Q: What are the target and the starting design?

A: The target is a DUF1127 domain-containing protein from Rhodobacterales, and the binder is an antibody Fv.

Target: MAQVINFPSATTTSGFGHGLFSAIARAVADYRLFLRTLTELRALNDRELRDLGISRYSIREIAYDSVYGR

Starting design: VH: QVQLKQSGPGLVQPGGSLSITCTVSGFSLANFNVHWVRQSPGKGLEWLGVIFKDGDARYNTPFTSRLSINKDNSKSQVFFKMNSLQSNDTAIYYCARVAGKNSILIAYWGQGTLVTVSA VL: DIQMTQSPVILSVSPGERVSFSCRASQSFEPFLHWYQQRTNGSPRLLIKYINQLMSGIPSRFSGSGSGTDFTLSINSVESEDIADYYCQQVTPGTRTFGAGTKLELK

A model of the two together, with the target as the first chain:
């Protein structure tokens, strides 16, 4: 289950360590970007995927690598 | 080692045609897409098109009527041809390979070919 | 089509300074935003892929960040070998759009 955290864009931090809050916020943002990328690539037709140079069968791998790649 | 070597500089009269040969080594053209990008003082870096590993090509919209990209896998050569050049087509033209077989990243670049269109 | 706006046009810095390059896209297509370096008389070199992932062999002083339509390339301590033009690129179906570039030069 994806972790649901309030992610304040103009943060006043009180009562939390900045490091923990920042790490959770980053993980949530990364997961949202992965899901959005996955959804956007899956919505493309075969011509659009061809224009990108992507196989439909590689979409999940590409979405994962584009967010979590080394 | 991946290398892309381009034929030398060209001087083209207005209305003329440009041909550039990109000779590759260190990989098979049957396995990697190759892109073409040019660089001019007026427009900077500009993507021109791609030839896919299976031989199909796509062109950036402004160039579809006058650009042709072909290849010969057995000779390890990609052929770039553009017609009807004008002075604003003066640029350095690059061929470039993607980072991997299924990659969209343009990562390995040729040395560039200076093309001058003089009146 | 996507328009890419890079600012500033020129960054003048001394060695050891931190510098940031701005890139703004007219539309979001995350994370398909990449950074290229081009030294004088050289070909473009892929520096950072997918907003923030350094290519192999790129020094750790380089970093990328951003989201939506606003992206940043940073060098935390500029070295003389970093003097170059820097370009962002957005990839979309059908095309690839480069920014106009930012020139990094020494004071």
């Amino acid at each position: 289950m994806a972790q649901v955290i309030n992610f304040p864009s103009a943060t006043t931090t009180s009562g939390f360590g900045h490091g923990l809050f920042s790490a959770i916020a980053r993980a949530v943002a990364d997961y949202r970007l992965f899901l959005r990328t996955l959804t956007e690539l899956r919505a493309l037709n075969d011509r659009e995927l061809r224009d990108l140079g992507i196989s439909r069968y590689s979409i999940r791998e590409i979405a994962y690598d584009s967010v979590y790649g080394r | 080692q991946v290398q892309l070597k381009q034929s030398g500089p060209g001087l083209v009269q207005p209305g003329g045609s440009l041909s550039i040969t990109c000779t590759v080594s260190g990989f098979s053209l049957a396995n990697f897409n190759v892109h073409w990008v040019r660089q001019s003082p007026g427009k900077g870096l500009e993507w021109l098109g791609v030839i896919f590993k299976d031989g199909d090509a796509r062109y950036n919209t402004p160039f579809t009527s006058r650009l042709s990209i072909n290849k010969d896998n057995s000779k390890s050569q990609v052929f770039f041809k553009m017609n009807s050049l004008q002075s604003n087509d003066t640029a350095i033209y690059y061929c470039a390979r993607v980072a991997g077989k299924n990659s969209i990243l343009i990562a390995y670049w040729g040395q560039g070919t200076l093309v001058t269109v003089s009146a | 089509d996507i328009q890419m706006t890079q600012s500033p046009v020129i960054l003048s810095v001394s060695p050891g300074e931190r510098v940031s390059f701005s890139c703004r896209a007219s539309q979001s297509f995350e994370p398909f935003l990449h950074w290229y370096q081009q030294r004088t008389n050289g070909s473009p070199r892929l520096l950072i892929k997918y907003i923030n992932q350094l290519m192999s062999g790129i020094p750790s002083r380089f970093s990328g960040s951003g989201s939506g339509t606003d992206f940043t390339l940073s060098i935390n301590s500029v070295e003389s070998e970093d003097i170059a033009d820097y370009y962002c690129q957005q990839v979309t179906p059908g095309t690839r759009t480069f920014g106009a570039g930012t020139k990094l030069e020494l004071k």

All structures and binding outcomes here are computed predictions, not measurements. Numbering is sequential along each chain. H: and L: mark the binder's heavy and light chains, and unprefixed residues belong to the target.

Q: How does the starting design sit?

A: The light chain covers mostly helical surface. L:E30 lies against L33 and forms a salt bridge with R36, L:P31 meets T37 and S66, and L:F32 meets T37 and L41. L:Y50 rests on S66, L:Q53 hydrogen-bonds to the backbone of D65 and S66, and L:P93 nestles against L44, E48 and L52.

On the heavy chain, H:F52 leans on R50, which pairs with H:D54 and H:D56. H:R58 pairs with D51 but lies near the like-charged R47, and H:I104 touches L52.

Q: The first step is L:N52->R, in CDR-L2. Is it predicted to bind more strongly or more weakly than the start?

A: More strongly, and it becomes the running best. The asparagine has no lasting contact with the target. Arginine forms a salt bridge with D30 and a hydrogen bond to the V67 backbone, so its length and positive charge probably recruit partners that were out of reach.

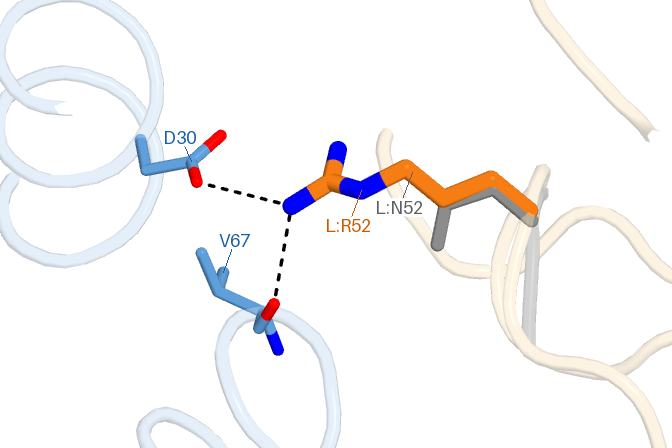
L:N52->R beside D30 and V67, with the old side chain gray, the new one orange and target residues blue. Each close-up shows one of several predicted models, with close polar atoms joined by dashes; the discussion ignores those that don't recur across predictions.

Q: Relative to the running best, would the neighboring mutation L:Q53->K be expected to raise or lower binding?

A: Lower it, most likely, so glutamine stays. Its hydrogen bonds to the D65 and S66 backbone disappear, and lysine only grazes D65, G69 and R70. L:E30 also slips off L33. A positive charge near D65 seems a poor substitute for a well-placed amide.

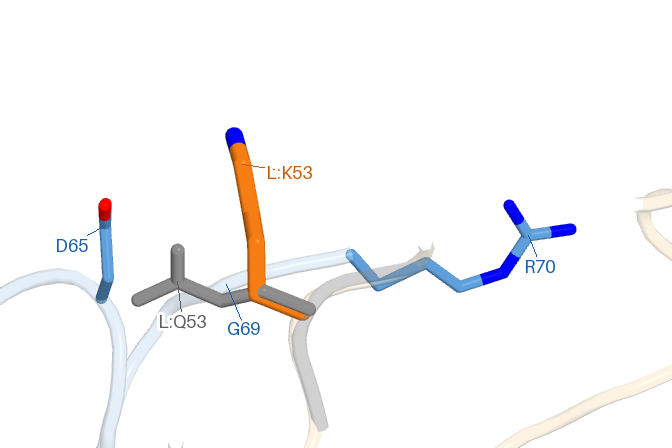
L:Q53->K with D65, G69 and R70, the old binder superimposed on the new pose.

Q: L:Q53->T: keep or toss, binding-wise?

A: Toss; predicted binding worsens. Threonine is polar but apparently too short to reach that backbone, and it just brushes G69. L:K49 gains a salt bridge to D65 and some packing appears elsewhere, but L:E30 again leaves L33.

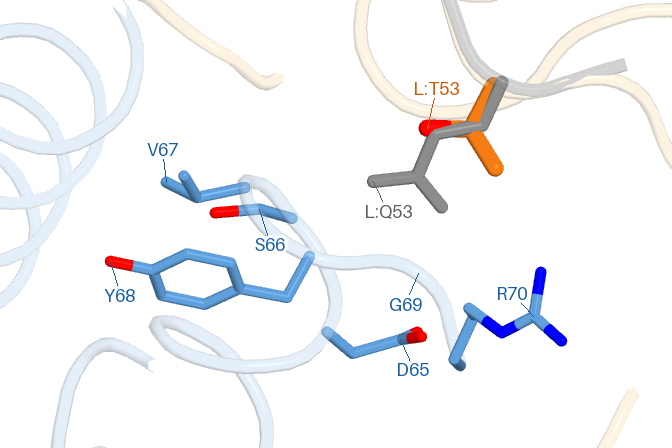
L:Q53->T beside the target stretch from D65 to R70.

Q: I need a binder at least as good as the running best. Does L:P93->H, in CDR-L3, clear that bar?

A: No, it is predicted to fall short. Histidine keeps proline's contacts with L44 and E48 but loses L52. The larger, more polar ring may fit this leucine-rich spot less well, even though H:F52 and L:Y50 gain contacts elsewhere.

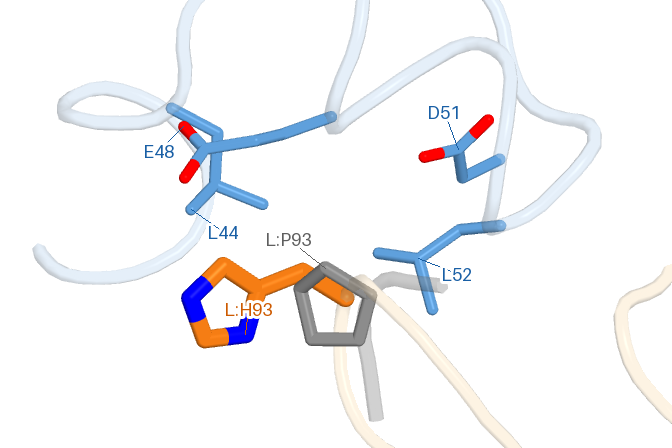
L:P93->H with L44, E48, D51 and L52.

Q: Is L:F32->M, in CDR-L1, modelled as a stronger or weaker binder than the running best?

A: Weaker, so it is dropped. In the running best, the phenylalanine spans L41 and I62, whereas methionine reaches only L41. Both are hydrophobic, which suggests that the broad, rigid ring is better at bridging these residues.

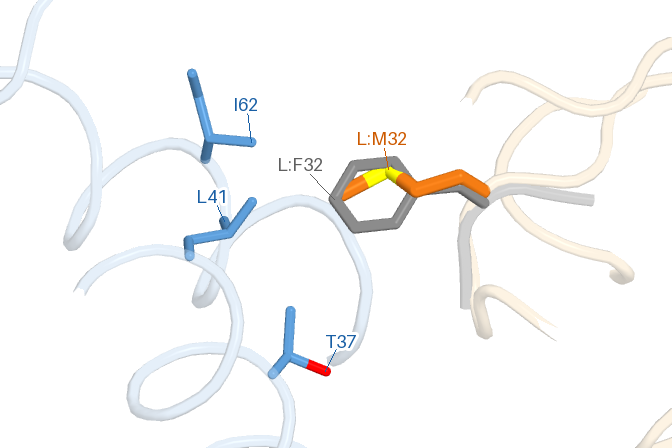
L:F32->M with T37, L41 and I62.

Q: Would L:Y50->S, in CDR-L2, be expected to raise or lower binding?

A: Lower it, most likely, so tyrosine stays. Serine trades packing against S66 for a hydrogen bond to its backbone, and L:K49 gains backbone bonds to D65 and G69. But L:F32 loses I62 and L:E30 loses L33. The new polar contacts apparently do not repay the lost packing.

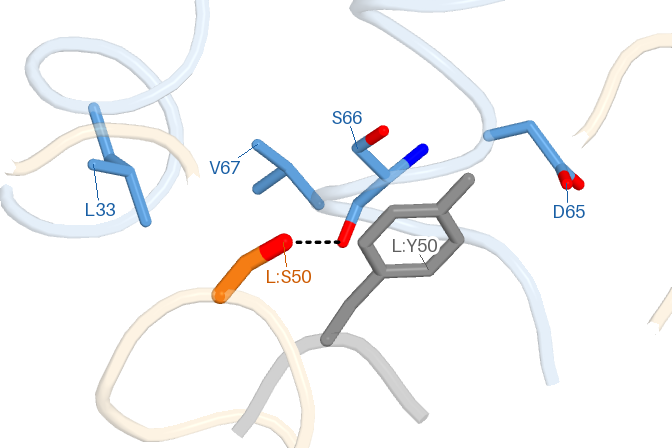
L:Y50->S with L33, D65, S66 and V67.

Q: L:Y50->P: keep or toss?

A: Toss; computed binding worsens. Proline still rests on S66, but the surroundings shift. L:P31 gains E40 and H:N102 gains I62, while L:F32 and L:E30 lose the same contacts as with serine. Touching S66 is evidently not enough.

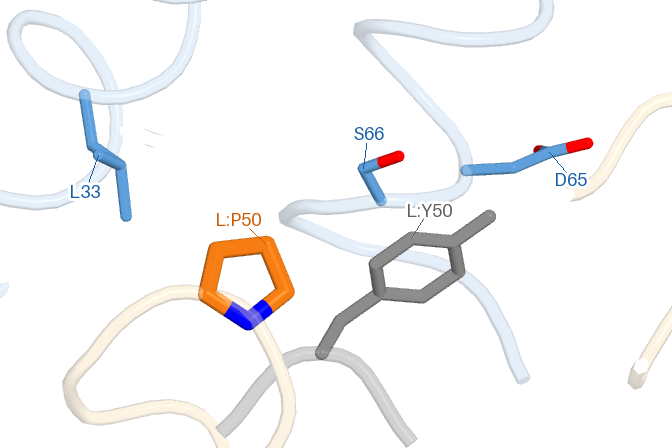
L:Y50->P with L33, D65 and S66.

Q: Does L:Y50->W at least match the running best?

A: No, it is predicted to fall short and is set aside. Tryptophan also lies against S66, while L:F32 swaps I62 for I54. Every replacement for this tyrosine separates L:F32 from I62, so its particular size and shape may help seat the neighboring loop.

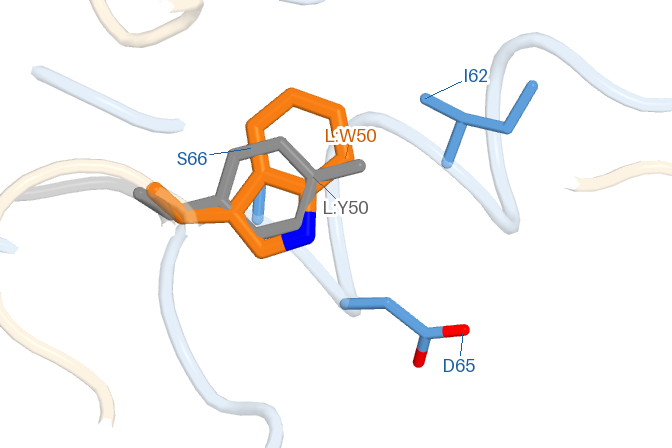
L:Y50->W with I62, D65 and S66.

Q: Is H:D54->S, in CDR-H2, predicted to bind more strongly or more weakly?

A: More weakly, so aspartate stays. Neutral serine gives up the salt bridge to R50 and finds no stable partner. H:D56 loses its bridge to R50 too, suggesting that the aspartates hold that arginine in place together.

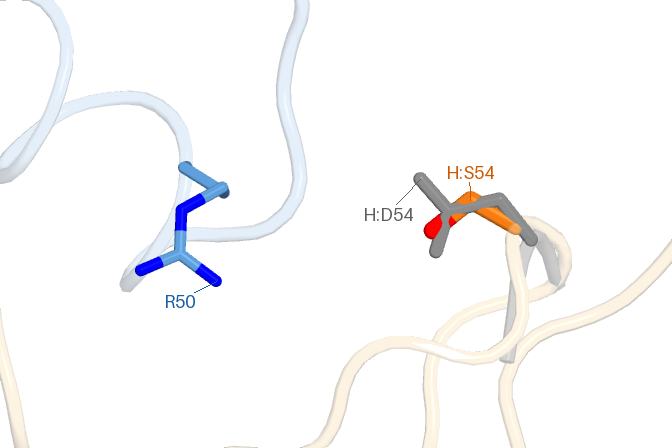
H:D54->S beside R50.

Q: Would L:P93->V be expected to raise or lower binding?

A: Lower it, most likely, so proline stays. Valine preserves the contacts with L44, E48 and L52, so the local packing does not explain this, though L:F32 loses I62. With histidine also faring worse, proline's restraint on the loop backbone may be what counts.

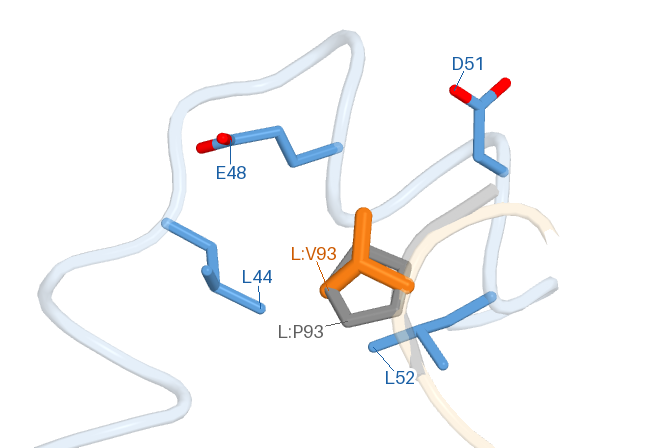
L:P93->V with L44, E48, D51 and L52.

Q: L:R52->G: keep or toss?

A: Toss; predicted binding worsens. Glycine has no side chain to pair with D30 or bond to the V67 backbone. Nothing else changes in the contacts, which supports crediting the first step's gain to those interactions.

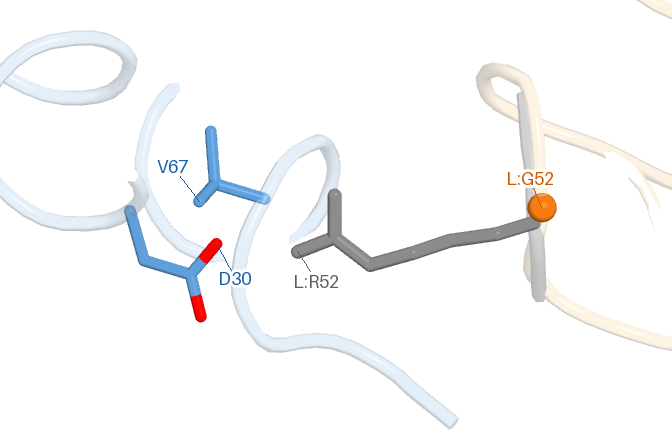
L:R52->G with D30 and V67.

Q: Does L:E30->I, in CDR-L1, clear the bar set by the running best?

A: Yes, it is predicted to surpass it and becomes the new running best. The glutamate's salt bridge to R36 and contact with L33 give way to isoleucine packing against T37, E40 and L41. Covering this helix face probably pays better than the charge pair, and removing an acid near E40 may help too.

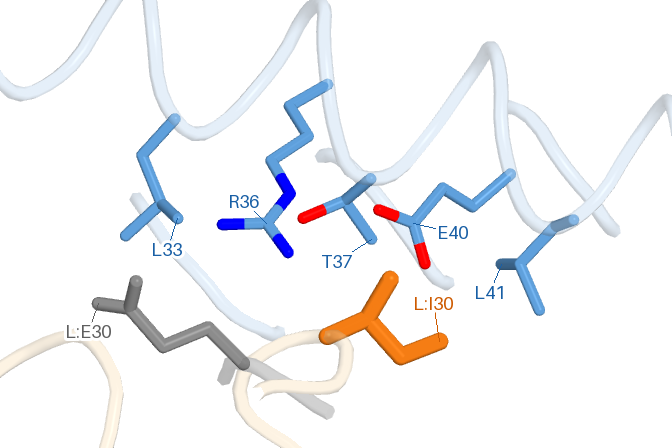
L:E30->I with L33, R36, T37, E40 and L41.

Q: Is H:N102->G, in CDR-H3, modelled as a stronger or weaker binder?

A: Neither; it is about on par, and the running best keeps asparagine. Both residues only skim I62, so in this pose the side chain seems to contribute little.

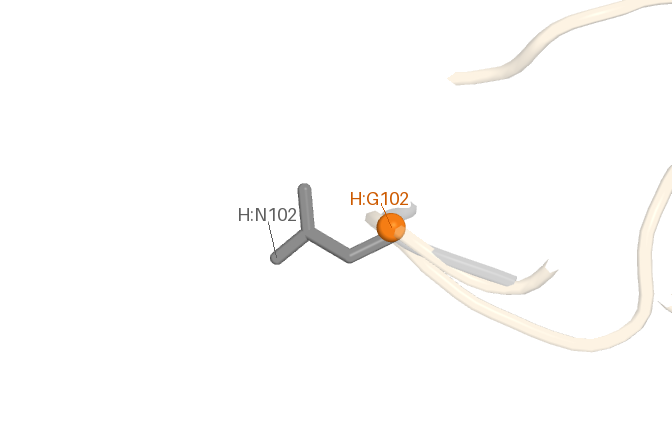
H:N102->G, with no target residue close enough to be drawn.

Q: Would H:F52->W, in CDR-H2, be expected to raise or lower binding?

A: Neither; it would likely leave binding about unchanged, and it is not carried forward. The larger ring keeps R50 and extends to D51 and G53. Touching more residues brings no clear benefit, perhaps because these offer little hydrophobic surface.

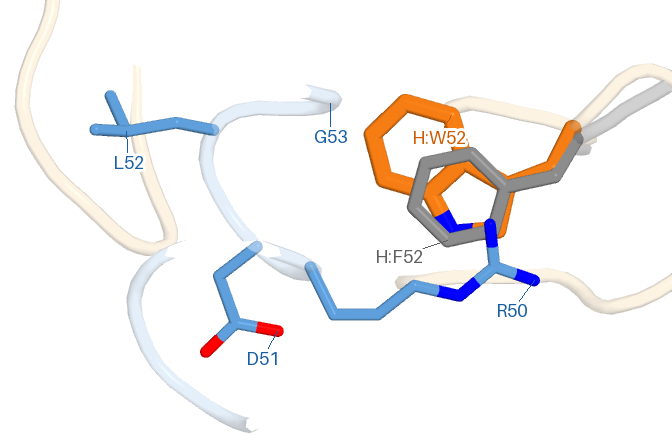
H:F52->W with R50, D51, L52 and G53.

Q: L:R52->P: keep or toss?

A: Toss; computed binding worsens. Like glycine, proline loses D30 and V67. L:P31 also leaves T37 and L:Q53 leaves G69. New contacts elsewhere, including a hydrogen bond from L:R96 to the backbone of L52, apparently cannot compensate.

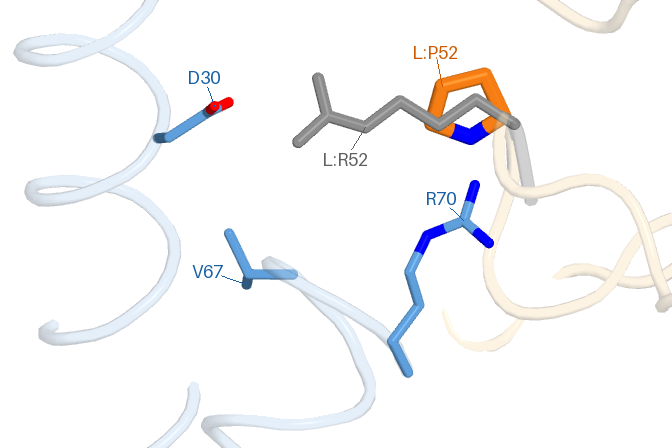
L:R52->P with D30, V67 and R70.

Q: Is H:I104->V, in CDR-H3, at least as good as the running best?

A: Yes, it is predicted to be better and takes over as the running best. The isoleucine by now lies against I54, whereas valine sits on L52. H:N102 gains a hydrogen bond to the S55 backbone and packs against S58, and H:F52 reaches D51. Trimming one carbon plausibly lets the heavy chain settle closer while staying hydrophobic.

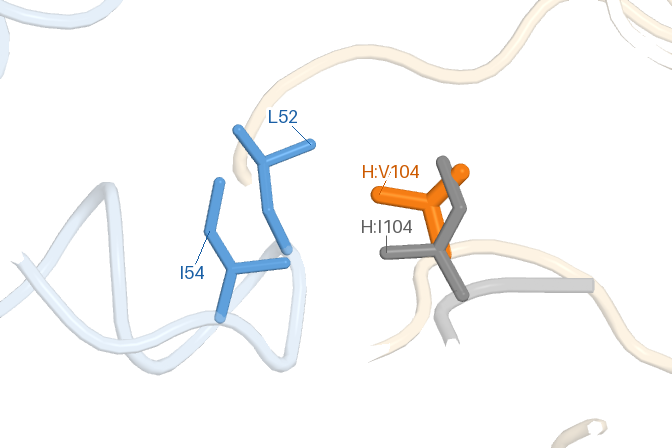
H:I104->V with L52 and I54.

Q: Is H:R58->Y, in CDR-H2, predicted to bind more strongly or more weakly?

A: More weakly, so arginine stays. Tyrosine removes the positive charge near R47, but it forfeits the salt bridge and packing with D51 and only grazes R50 and D51. H:N102 also loses S58. The pairing with D51 seems to outweigh any repulsion from R47.

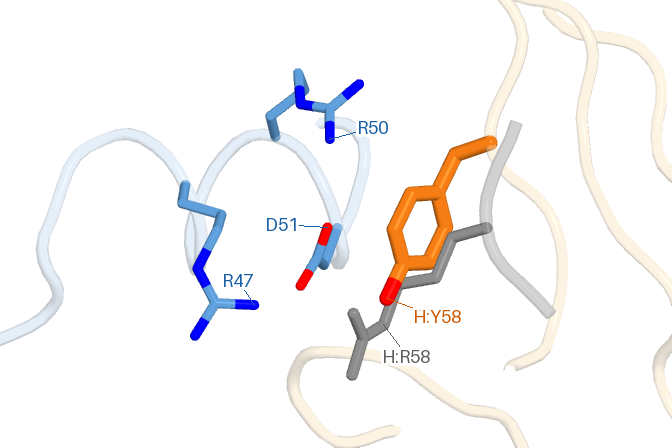
H:R58->Y with R47, R50 and D51.

Q: Would L:F32->H be expected to raise or lower binding?

A: Lower it, and by a large margin, so phenylalanine stays. Here it packs among L41, L52 and I62, while histidine holds no lasting contact. The hydrogen bonds from L:S28 to R36 and from L:R96 to the L52 backbone vanish as well. A smaller, polar ring probably cannot anchor this hydrophobic cluster, loosening its surroundings.

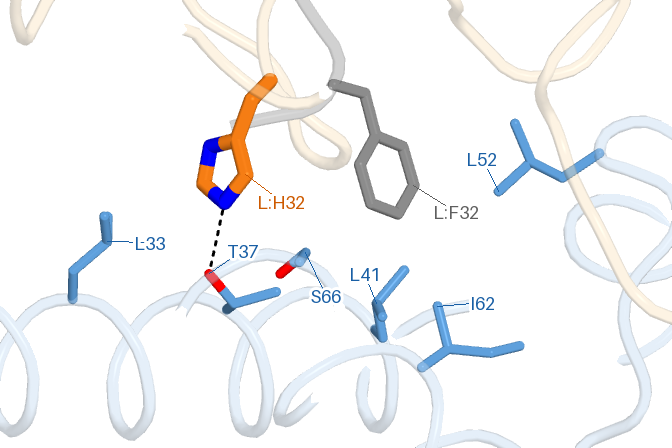
L:F32->H with L33, T37, L41, L52, I62 and S66.

Q: Which design comes out best overall?

A: The one carrying L:N52->R/L:E30->I/H:I104->V. It is predicted to bind far better than the start, and its interface is modelled with confidence.

Final design: VH: QVQLKQSGPGLVQPGGSLSITCTVSGFSLANFNVHWVRQSPGKGLEWLGVIFKDGDARYNTPFTSRLSINKDNSKSQVFFKMNSLQSNDTAIYYCARVAGKNSVLIAYWGQGTLVTVSA VL: DIQMTQSPVILSVSPGERVSFSCRASQSFIPFLHWYQQRTNGSPRLLIKYIRQLMSGIPSRFSGSGSGTDFTLSINSVESEDIADYYCQQVTPGTRTFGAGTKLELK

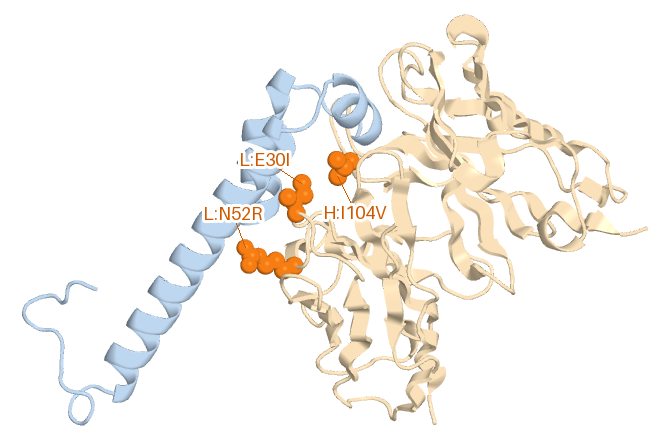
The whole final complex, with the target pale blue, the binder pale orange and the side chains that differ from the start as orange spheres.

Q: What does this target want from a binder?

A: The predictions favor a closely fitted hydrophobic center. That means phenylalanine at L:32 against L41, L52 and I62, isoleucine at L:30 along T37, E40 and L41, and compact valine at H:104 and proline at L:93 around L52. Tyrosine suits L:50, over S66.

Around that center, they favor polar side chains with the right reach and charge: arginine at L:52 for D30 and the V67 backbone, glutamine at L:53 for the backbone around D65 and S66, and arginine at H:58 for D51. Acidic residues suit H:54 and H:56 near R50, although only H:D56 holds that salt bridge in the final model.

They argue against histidine in the hydrophobic center, above all at L:32, and against shortening or neutralizing those polar side chains. Extra bulk at H:52 brings no predicted gain. A salt bridge is not always worth keeping either, since at L:30 the predictions prefer hydrophobic packing.